# Antibody recognition of a Xanthomonas LprI-like protein

The target is a lysozyme inhibitor LprI-like N-terminal domain-containing protein from Xanthomonas.

Target sequence: MKRNTMLALVVVLGGLPALAHAQDCEEGATTAAQVRNCLSGKDDALLDKAYAETLRRARTQDATLAPKLSLAQASWLKFAQDSCEYTVASSTLQTNSNDARLMCMQTFIQARIRVLNGYQRALEQER

Starting antibody Fv, numbered sequentially along each chain: VH: EVKLVESGGDLVKPGGSLKLSCAASGFDFEDYLSSWVRQTPDKRLEWVATINQVGDQKYYPDSVKGRFTISRDNAKNTLYLQIDSLKSEDTAIYFCARESFRGYLDYWGQGTSVTVSS VL: DIVMTQSPATLSVTPGDRVSLSCRASQTSSATAHWYQQKSHESPRLLIKFTSQRVSGIPSRFSGSGSGSDFTLSINSVEPEDVGVYYCQNSRWGSLTFGGGTKLEIK

Computed backbone of the complex, before any changes:
């Protein structure tokens, strides 16, 4: 059960984008923090793309699904932000709160991408 | 190349109405939230409207709520802002912008000028 | 809504100076700063998102940091092309708020 915050990039079916992110973000960077900050920003773009594709498929299957999905996404964002404020406030680590918040949000974003991909698999494929 | 081009700014009288348009190209417009931000003569920036990708969630500051209506036509890649009951304080350059889901504006148009005077 | 307060209103500098532009949020919860540059006769351009994430294509002399509700945009060696107005911005649940701006001038 230990040591479950594995930071190592795990190459599963979707691992290639993570490797491409690391390479792009290392260009011109002089610190590890610059690389981490760049990687977090690329995860935002992947989230937007996953949500847009899911929304597109939901509209194709049933127009009434799109408002339900958009509400769920808004609720998820609020939940993630509030959860990360709790995590930052309750942490005993001696880290910059802005960095801790970014790392926390990246975890929620990566998990949300997986959930959205699951929704896509349950929906009809349409572009 | 991401492009946003505003149009429809004009000289109008107080109490009048105006509809602004923003033509989007170079990206999948329907995948992003869209926003209107105005710049008043004193160079302050004021957000005035946001609409989500579906168009079912619209947000306004209290200063314009009830007078401004944001809308989008995803088939035409076009964003709109209907401005009713125009006041002198609505005089500004109106920018449309592409908004990320997490609330930053990564691309802006060149703006369209609205002047409200008698 | 989070109010963003910028200072100073105007900053006059010599090329090569290190400068810091301040932005303060009215609360610490969910506070973050996005930074924009607007040059004369241009639209705003995003420089930094989420306090410290420099946008691709922005020169490395620009950096951002934050502590609690206090946010800073730093330019470690100002160039003449950096003249313009700098705005910070926060968003919270569909509401976007901008600071009043800091005008950067060259002496």
């Amino acid at each position: 059960m230990k040591r479950n915050t594995m930071l190592a990039l795990v190459v599963v079916l979707g691992g290639l984008p993570a490797l491409a992110h690391a390479q792009d973000c290392e260009e011109g960077a002089t610190t590890a923090a610059q690389v981490r900050n760049c990687l977090s920003g690329k995860d935002d773009a992947l989230l937007d793309k996953a949500y847009a594709e899911t929304l597109r498929r939901a509209r194709t299957q049933d127009a009434t699904l799109a408002p339900k999905l958009s509400l769920a996404q808004a609720s998820w964002l609020k939940f993630a932000q509030d959860s990360c404020e709790y995590t930052v406030a309750s942490s005993t680590l001696q880290t910059n709160s802005n960095d801790a918040r970014l790392m926390c949000m990246q975890t929620f974003i990566q998990a949300r991408i997986r959930v959205l991909n699951g929704y896509q698999r349950a929906l009809e494929q349409e572009r | 190349e991401v492009k946003l081009v505003e149009s429809g700014g004009d000289l109008v009288k107080p109490g009048g109405s105006l509809k602004l348009s923003c033509a989007a190209s170079g990206f999948d417009f329907e995948d992003y939230l869209s926003s209107w931000v105005r710049q008043t003569p004193d160079k302050r920036l004021e957000w005035v409207a946001t609409i989500n990708q579906v168009g079912d969630q619209k947000y306004y500051p209290d200063s314009v709520k009830g007078r401004f209506t944001i809308s989008r036509d995803n088939a035409k890649n076009t964003l709109y802002l209907q401005i009713d009951s125009l006041k002198s304080e609505d005089t500004a350059i109106y920018f449309c912008a592409r908004e990320s889901f997490r609330g930053y504006l990564d691309y802006w148009g060149q703006g369209t000028s609205v002047t409200v005077s008698s | 809504d989070i109010v963003m307060t910028q200072s100073p209103a105007t900053l006059s500098v010599t090329p090569g100076d290190r400068v810091s532009l301040s932005c303060r949020a009215s609360q610490t919860s969910s506070a973050t700063a996005h930074w924009y540059q607007q040059k004369s006769h241009e639209s705003p351009r995003l420089l930094i998102k989420f306090t410290s994430q420099r946008v691709s294509g922005i020169p490395s002399r620009f950096s951002g940091s934050g502590s609690g509700s206090d946010f800073t945009l730093s330019i470690n060696s100002v160039e003449p092309e950096d003249v313009g107005v700098y705005y910070c911005q926060n968003s919270r649940w569909g509401s976007l708020t901008f600071g009043g701006g800091t005008k950067l001038e060259i002496k």

All structures and binding effects described here come from computation rather than measurement.

## Step 1: Heavy-chain F101R

This replacement comes out far behind the starting design in the prediction. Phe101, in CDR-H3, rests against the target's Gln73 and Leu77, whereas the arginine variant cannot be placed reliably. A charged group may be poorly suited to this partly nonpolar surface.

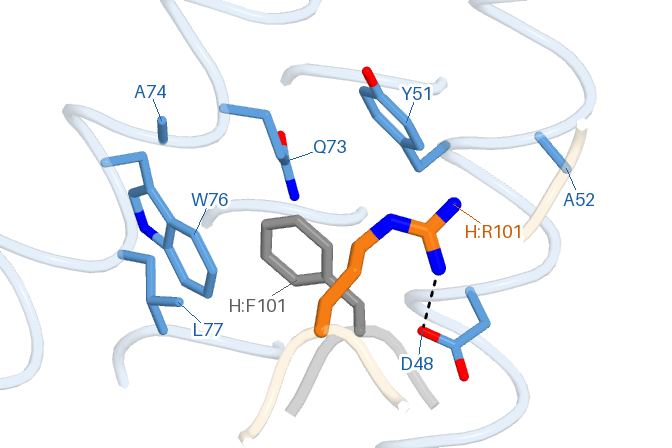
Heavy-chain F101R near target Tyr51, Gln73 and Leu77, with the old side chain gray, the new one orange and target residues blue. Here and below, any dashes link polar atoms that lie close in one sampled model; the description keeps to bonds found in a majority of the models.

## Step 2: Light-chain S30R

The replacement is predicted to be neutral. Ser30, in CDR-L1, only grazes the target's Glu85, while arginine lies against it and forms a salt bridge with target Asp82. The cost of stripping water from the charges may offset their attraction. The starting design remains the reference.

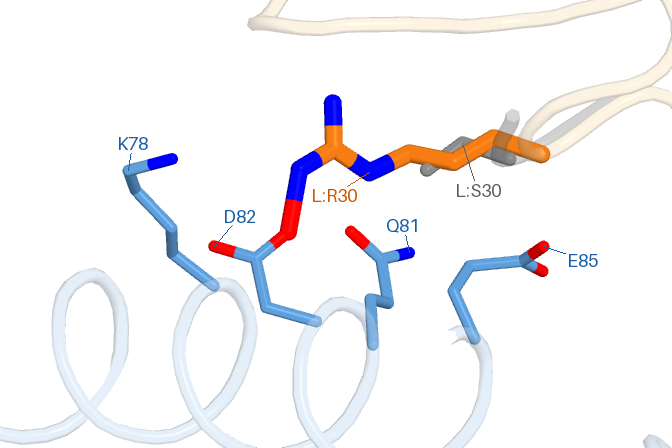
Light-chain S30R beside target Asp82 and Glu85.

## Step 3: Heavy-chain Q53F

Computed binding goes down sharply. Gln53, in CDR-H2, makes marginal contact with the target's Tyr51 and Leu55, and phenylalanine engages both more fully. The contacts do not explain the loss, and glutamine stays.

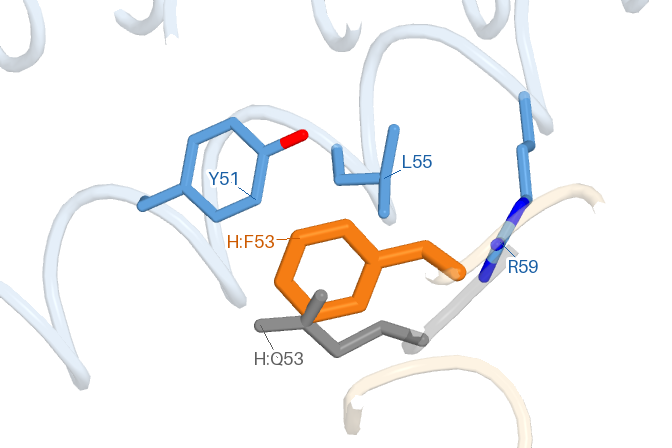
Heavy-chain Q53F with target Tyr51, Leu55 and Arg59.

## Step 4: Heavy-chain S100R

S100R is predicted to stabilize the complex and becomes the reference. Ser100, in CDR-H3, scarcely reaches the target's Asp48, but the longer, positive arginine forms a salt bridge with it. This pairing is the likely source of the gain, although light-chain Lys49 also acquires a salt bridge with target Asp44.

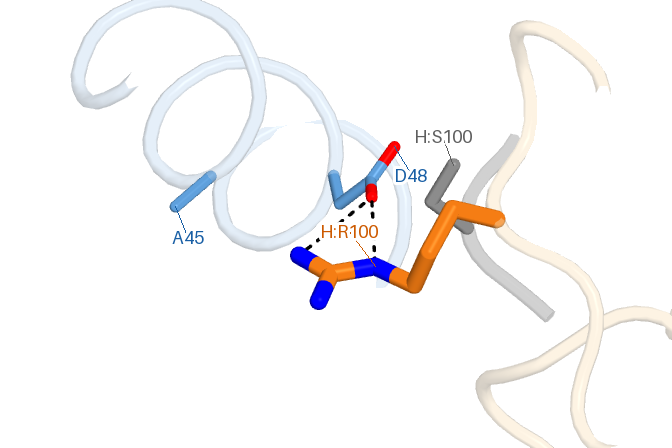
Heavy-chain S100R next to target Ala45 and Asp48.

## Step 5: Heavy-chain D56Y + light-chain S52Q

By the model, this variant is much less likely to bind than the reference. Heavy-chain Asp56, in CDR-H2, hydrogen-bonds to the target's Ser70, whereas tyrosine merely brushes target Leu71. Light-chain Gln52, in CDR-L2, preserves the serine's hydrogen bond to target Asn98. The heavy-chain change looks more disruptive, but this step cannot separate the two. Both are discarded.

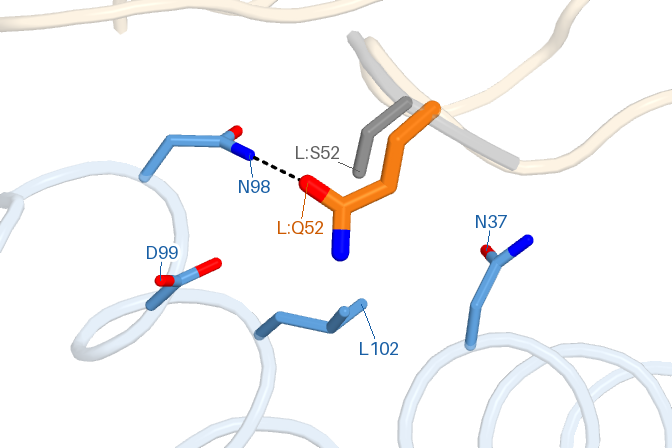
Light-chain S52Q near target Asn37, Asn98 and Leu102.

## Step 6: Light-chain Q53H

Computed binding is essentially unchanged. Gln53, in CDR-L2, skims the target's Asn37, Ser40, Gly41 and Leu102. Histidine hydrogen-bonds to the Asn37 backbone and fits against Cys38 and Gly41, but light-chain Trp93 loses contact with target Lys78. The changes may cancel, and the reference keeps glutamine.

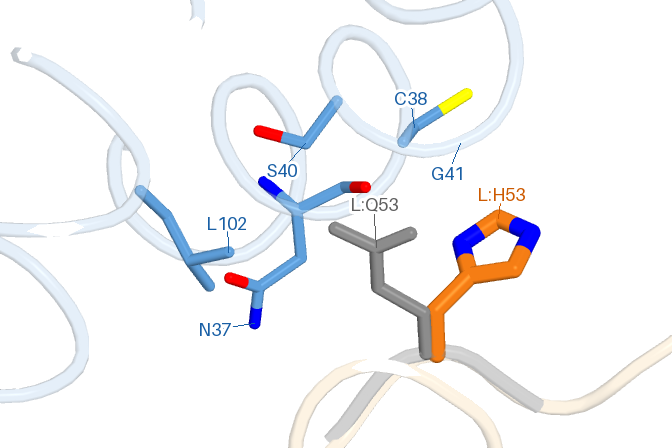
Light-chain Q53H among target Asn37, Cys38, Ser40 and Gly41.

## Step 7: Heavy-chain N52D

N52D comes out ahead in the prediction and is carried forward. In CDR-H2, asparagine just reaches the target's Ser70, and aspartate only grazes Ser70 and Leu55.

The larger change is a shift of the whole antibody. Heavy-chain Asp28 gains a salt bridge with target Lys49, and heavy-chain Glu30 trades its bridge to target Arg59 for side-chain contact and a backbone hydrogen bond with Arg56. Heavy-chain Asp56 releases target Ser70. The benefit probably lies in this rearrangement, which extra negative charge near a basic patch may encourage.

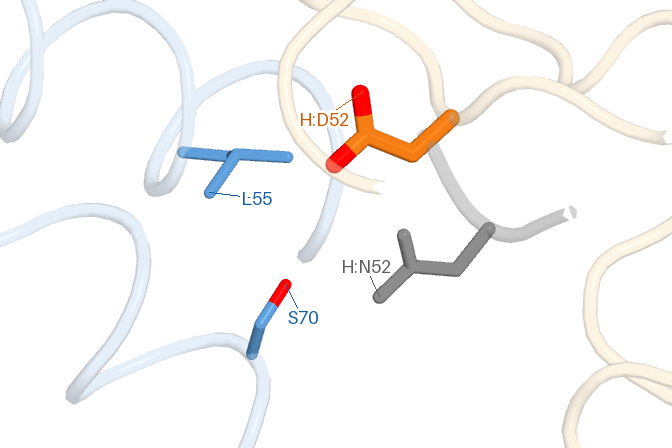
Heavy-chain N52D with target Leu55 and Ser70.

## Step 8: Heavy-chain F101I + light-chain T32F

Together these replacements are predicted to be beneficial, and they give the new reference. Heavy-chain Phe101 by now touches the target's Leu47, Tyr51, Gln73, Trp76 and Leu77. The smaller isoleucine concentrates on Leu47, Asp48 and Tyr51 and retains the backbone hydrogen bond to Asp48.

In CDR-L1, Thr32 has no lasting contact, whereas phenylalanine settles against target Arg101, Leu102 and Met105. Both new side chains suit largely nonpolar surroundings, but neither can be credited alone.

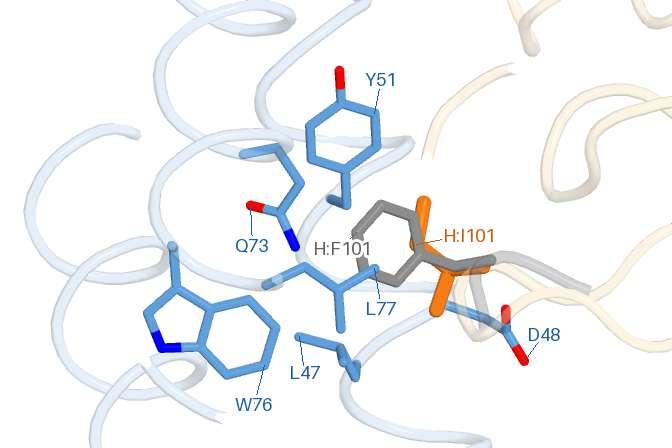
Heavy-chain F101I near target Leu47, Asp48, Tyr51 and Leu77.

## Step 9: Heavy-chain I101P

Proline is predicted to destabilize the complex severely, so isoleucine stays. It still touches the target's Asp48, but contact with Leu47 and Tyr51 disappears, as does the backbone hydrogen bond to Asp48, and the antibody shifts. Proline has no backbone NH and restricts loop shape. Taken with the arginine result, this suggests that the position needs a nonpolar side chain on an ordinary backbone.

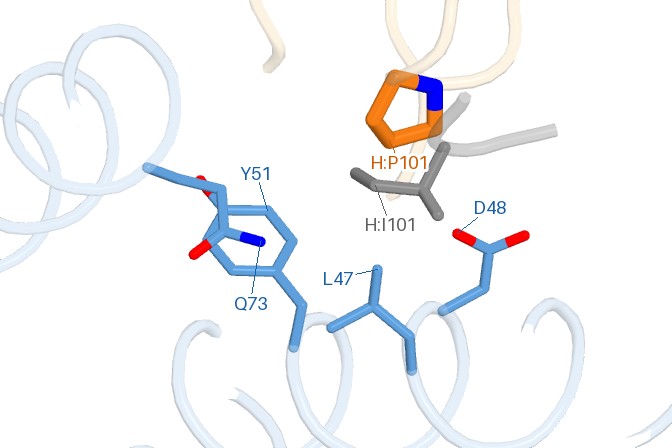
Heavy-chain I101P with target Leu47, Asp48 and Tyr51.

## Step 10: Light-chain W93G

The variant comes out level with the reference in the prediction and is not adopted. Trp93, in CDR-L3, covers the target's Tyr51, Gln73 and Ala74, while glycine makes no persistent contact. Heavy-chain Ile101 picks up Gln73, which may partly compensate. A large side chain at an interface is not necessarily an essential one.

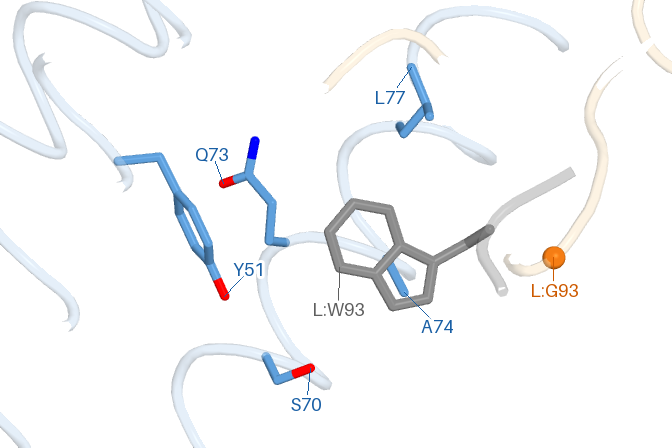
Light-chain W93G beside target Tyr51, Gln73 and Ala74.

## Step 11: Heavy-chain D56Q

Computed binding falls steeply, and aspartate is retained. In the reference, Asp56 forms a salt bridge with the target's Arg59. Neutral glutamine leans on target Pro67 instead, and heavy-chain Glu30 loses its backbone hydrogen bond to target Arg56. Negative charge here appears to help anchor the antibody to this basic patch.

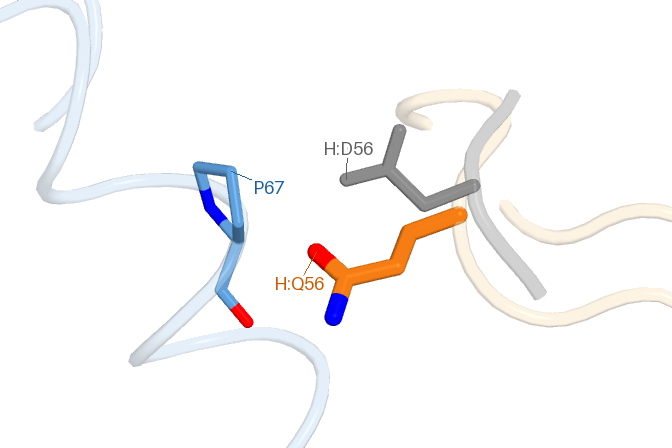
Heavy-chain D56Q near target Pro67, with the old binder superimposed on the new pose.

## Step 12: Heavy-chain Y32D + D56Q

The pair is predicted to be strongly deleterious and is dropped. Gln56 again exchanges the target's Arg59 for Pro67. In CDR-H1, Tyr32 lies against target Asp48, but aspartate, which carries the same charge as that neighbor, holds no contact.

The antibody shifts and heavy-chain Glu30 regains its bridge to Arg59, without a rescue. Because D56Q alone causes a large predicted loss, the effect of Y32D remains uncertain.

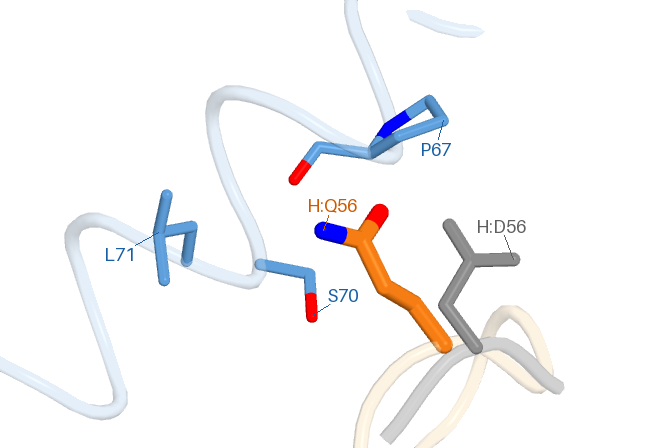
Heavy-chain D56Q with target Pro67, Ser70 and Leu71, the old binder superimposed on the new pose.

## Step 13: Heavy-chain Y104R

The predicted effect is neutral, leaving the reference unchanged. Tyr104, in CDR-H3, hardly meets the target's Asp44, while arginine forms a salt bridge with it. Heavy-chain Arg102 already pairs with Asp44, so a second partner may add little.

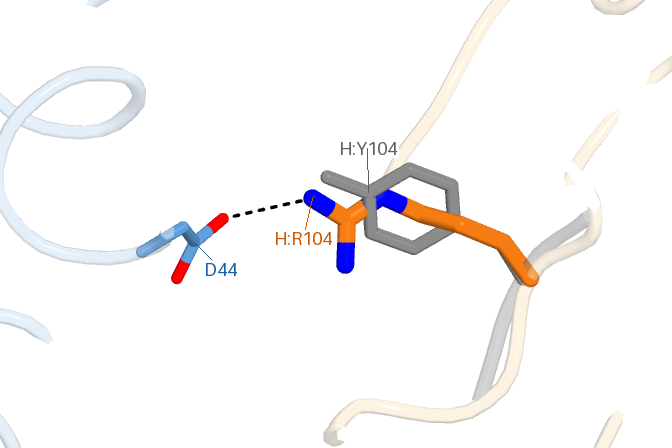
Heavy-chain Y104R beside target Asp44.

## Step 14: Light-chain F50R

This variant comes out behind in the prediction, and phenylalanine stays. Phe50, in CDR-L2, contacts the target's Leu102 and makes a backbone hydrogen bond with Asn98. Arginine keeps the Leu102 contact and bridges to target Asp44, but loses that hydrogen bond. Heavy-chain contacts with target Asp48, Leu55 and Ser70 also lapse. These losses plausibly outweigh another ion pair with Asp44.

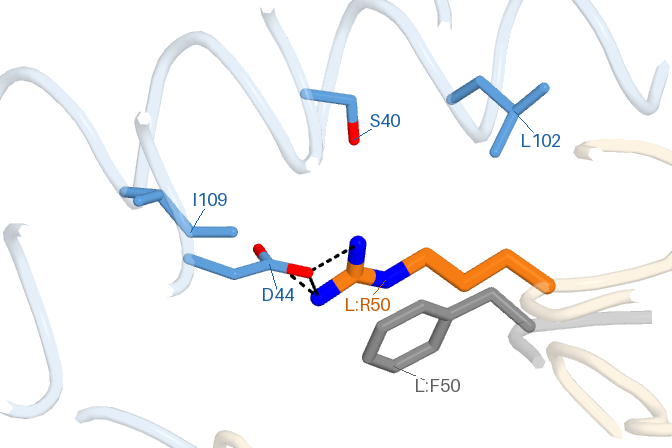
Light-chain F50R with target Asp44, Leu102 and Ile109.

## The resulting design

The best design is the reference from step 8, which carries heavy-chain N52D + S100R + F101I and light-chain T32F. It comes out far ahead of the start in the prediction, with a confidently modelled interface.

Final sequence: VH: EVKLVESGGDLVKPGGSLKLSCAASGFDFEDYLSSWVRQTPDKRLEWVATIDQVGDQKYYPDSVKGRFTISRDNAKNTLYLQIDSLKSEDTAIYFCARERIRGYLDYWGQGTSVTVSS VL: DIVMTQSPATLSVTPGDRVSLSCRASQTSSAFAHWYQQKSHESPRLLIKFTSQRVSGIPSRFSGSGSGSDFTLSINSVEPEDVGVYYCQNSRWGSLTFGGGTKLEIK

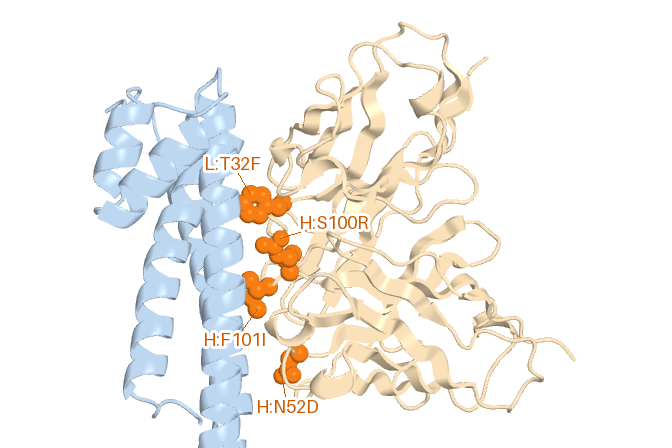
The final complex, with the target pale blue, the binder pale orange and side chains that differ from the start as orange spheres.

## What this target wants from a binder

The predictions favor complementary charges on two helical patches. Heavy-chain Arg100 and Arg102 meet the target's acidic Asp48 and Asp44, while heavy-chain Asp31 and Asp56 meet its basic Arg56 and Arg59. Aspartate at heavy-chain 52 is also favored, apparently through the antibody's orientation.

Nonpolar contacts complete the core: heavy-chain Ile101 against target Leu47 and Tyr51, and light-chain Phe32 and Phe50 around target Leu102. Heavy-chain 53 does better with glutamine than with phenylalanine.

The predictions argue against arginine or proline at heavy-chain 101, removing the charge at heavy-chain 56, and arginine at light-chain 50. Additional salt bridges to target Asp44 or Asp82 bring no computed benefit.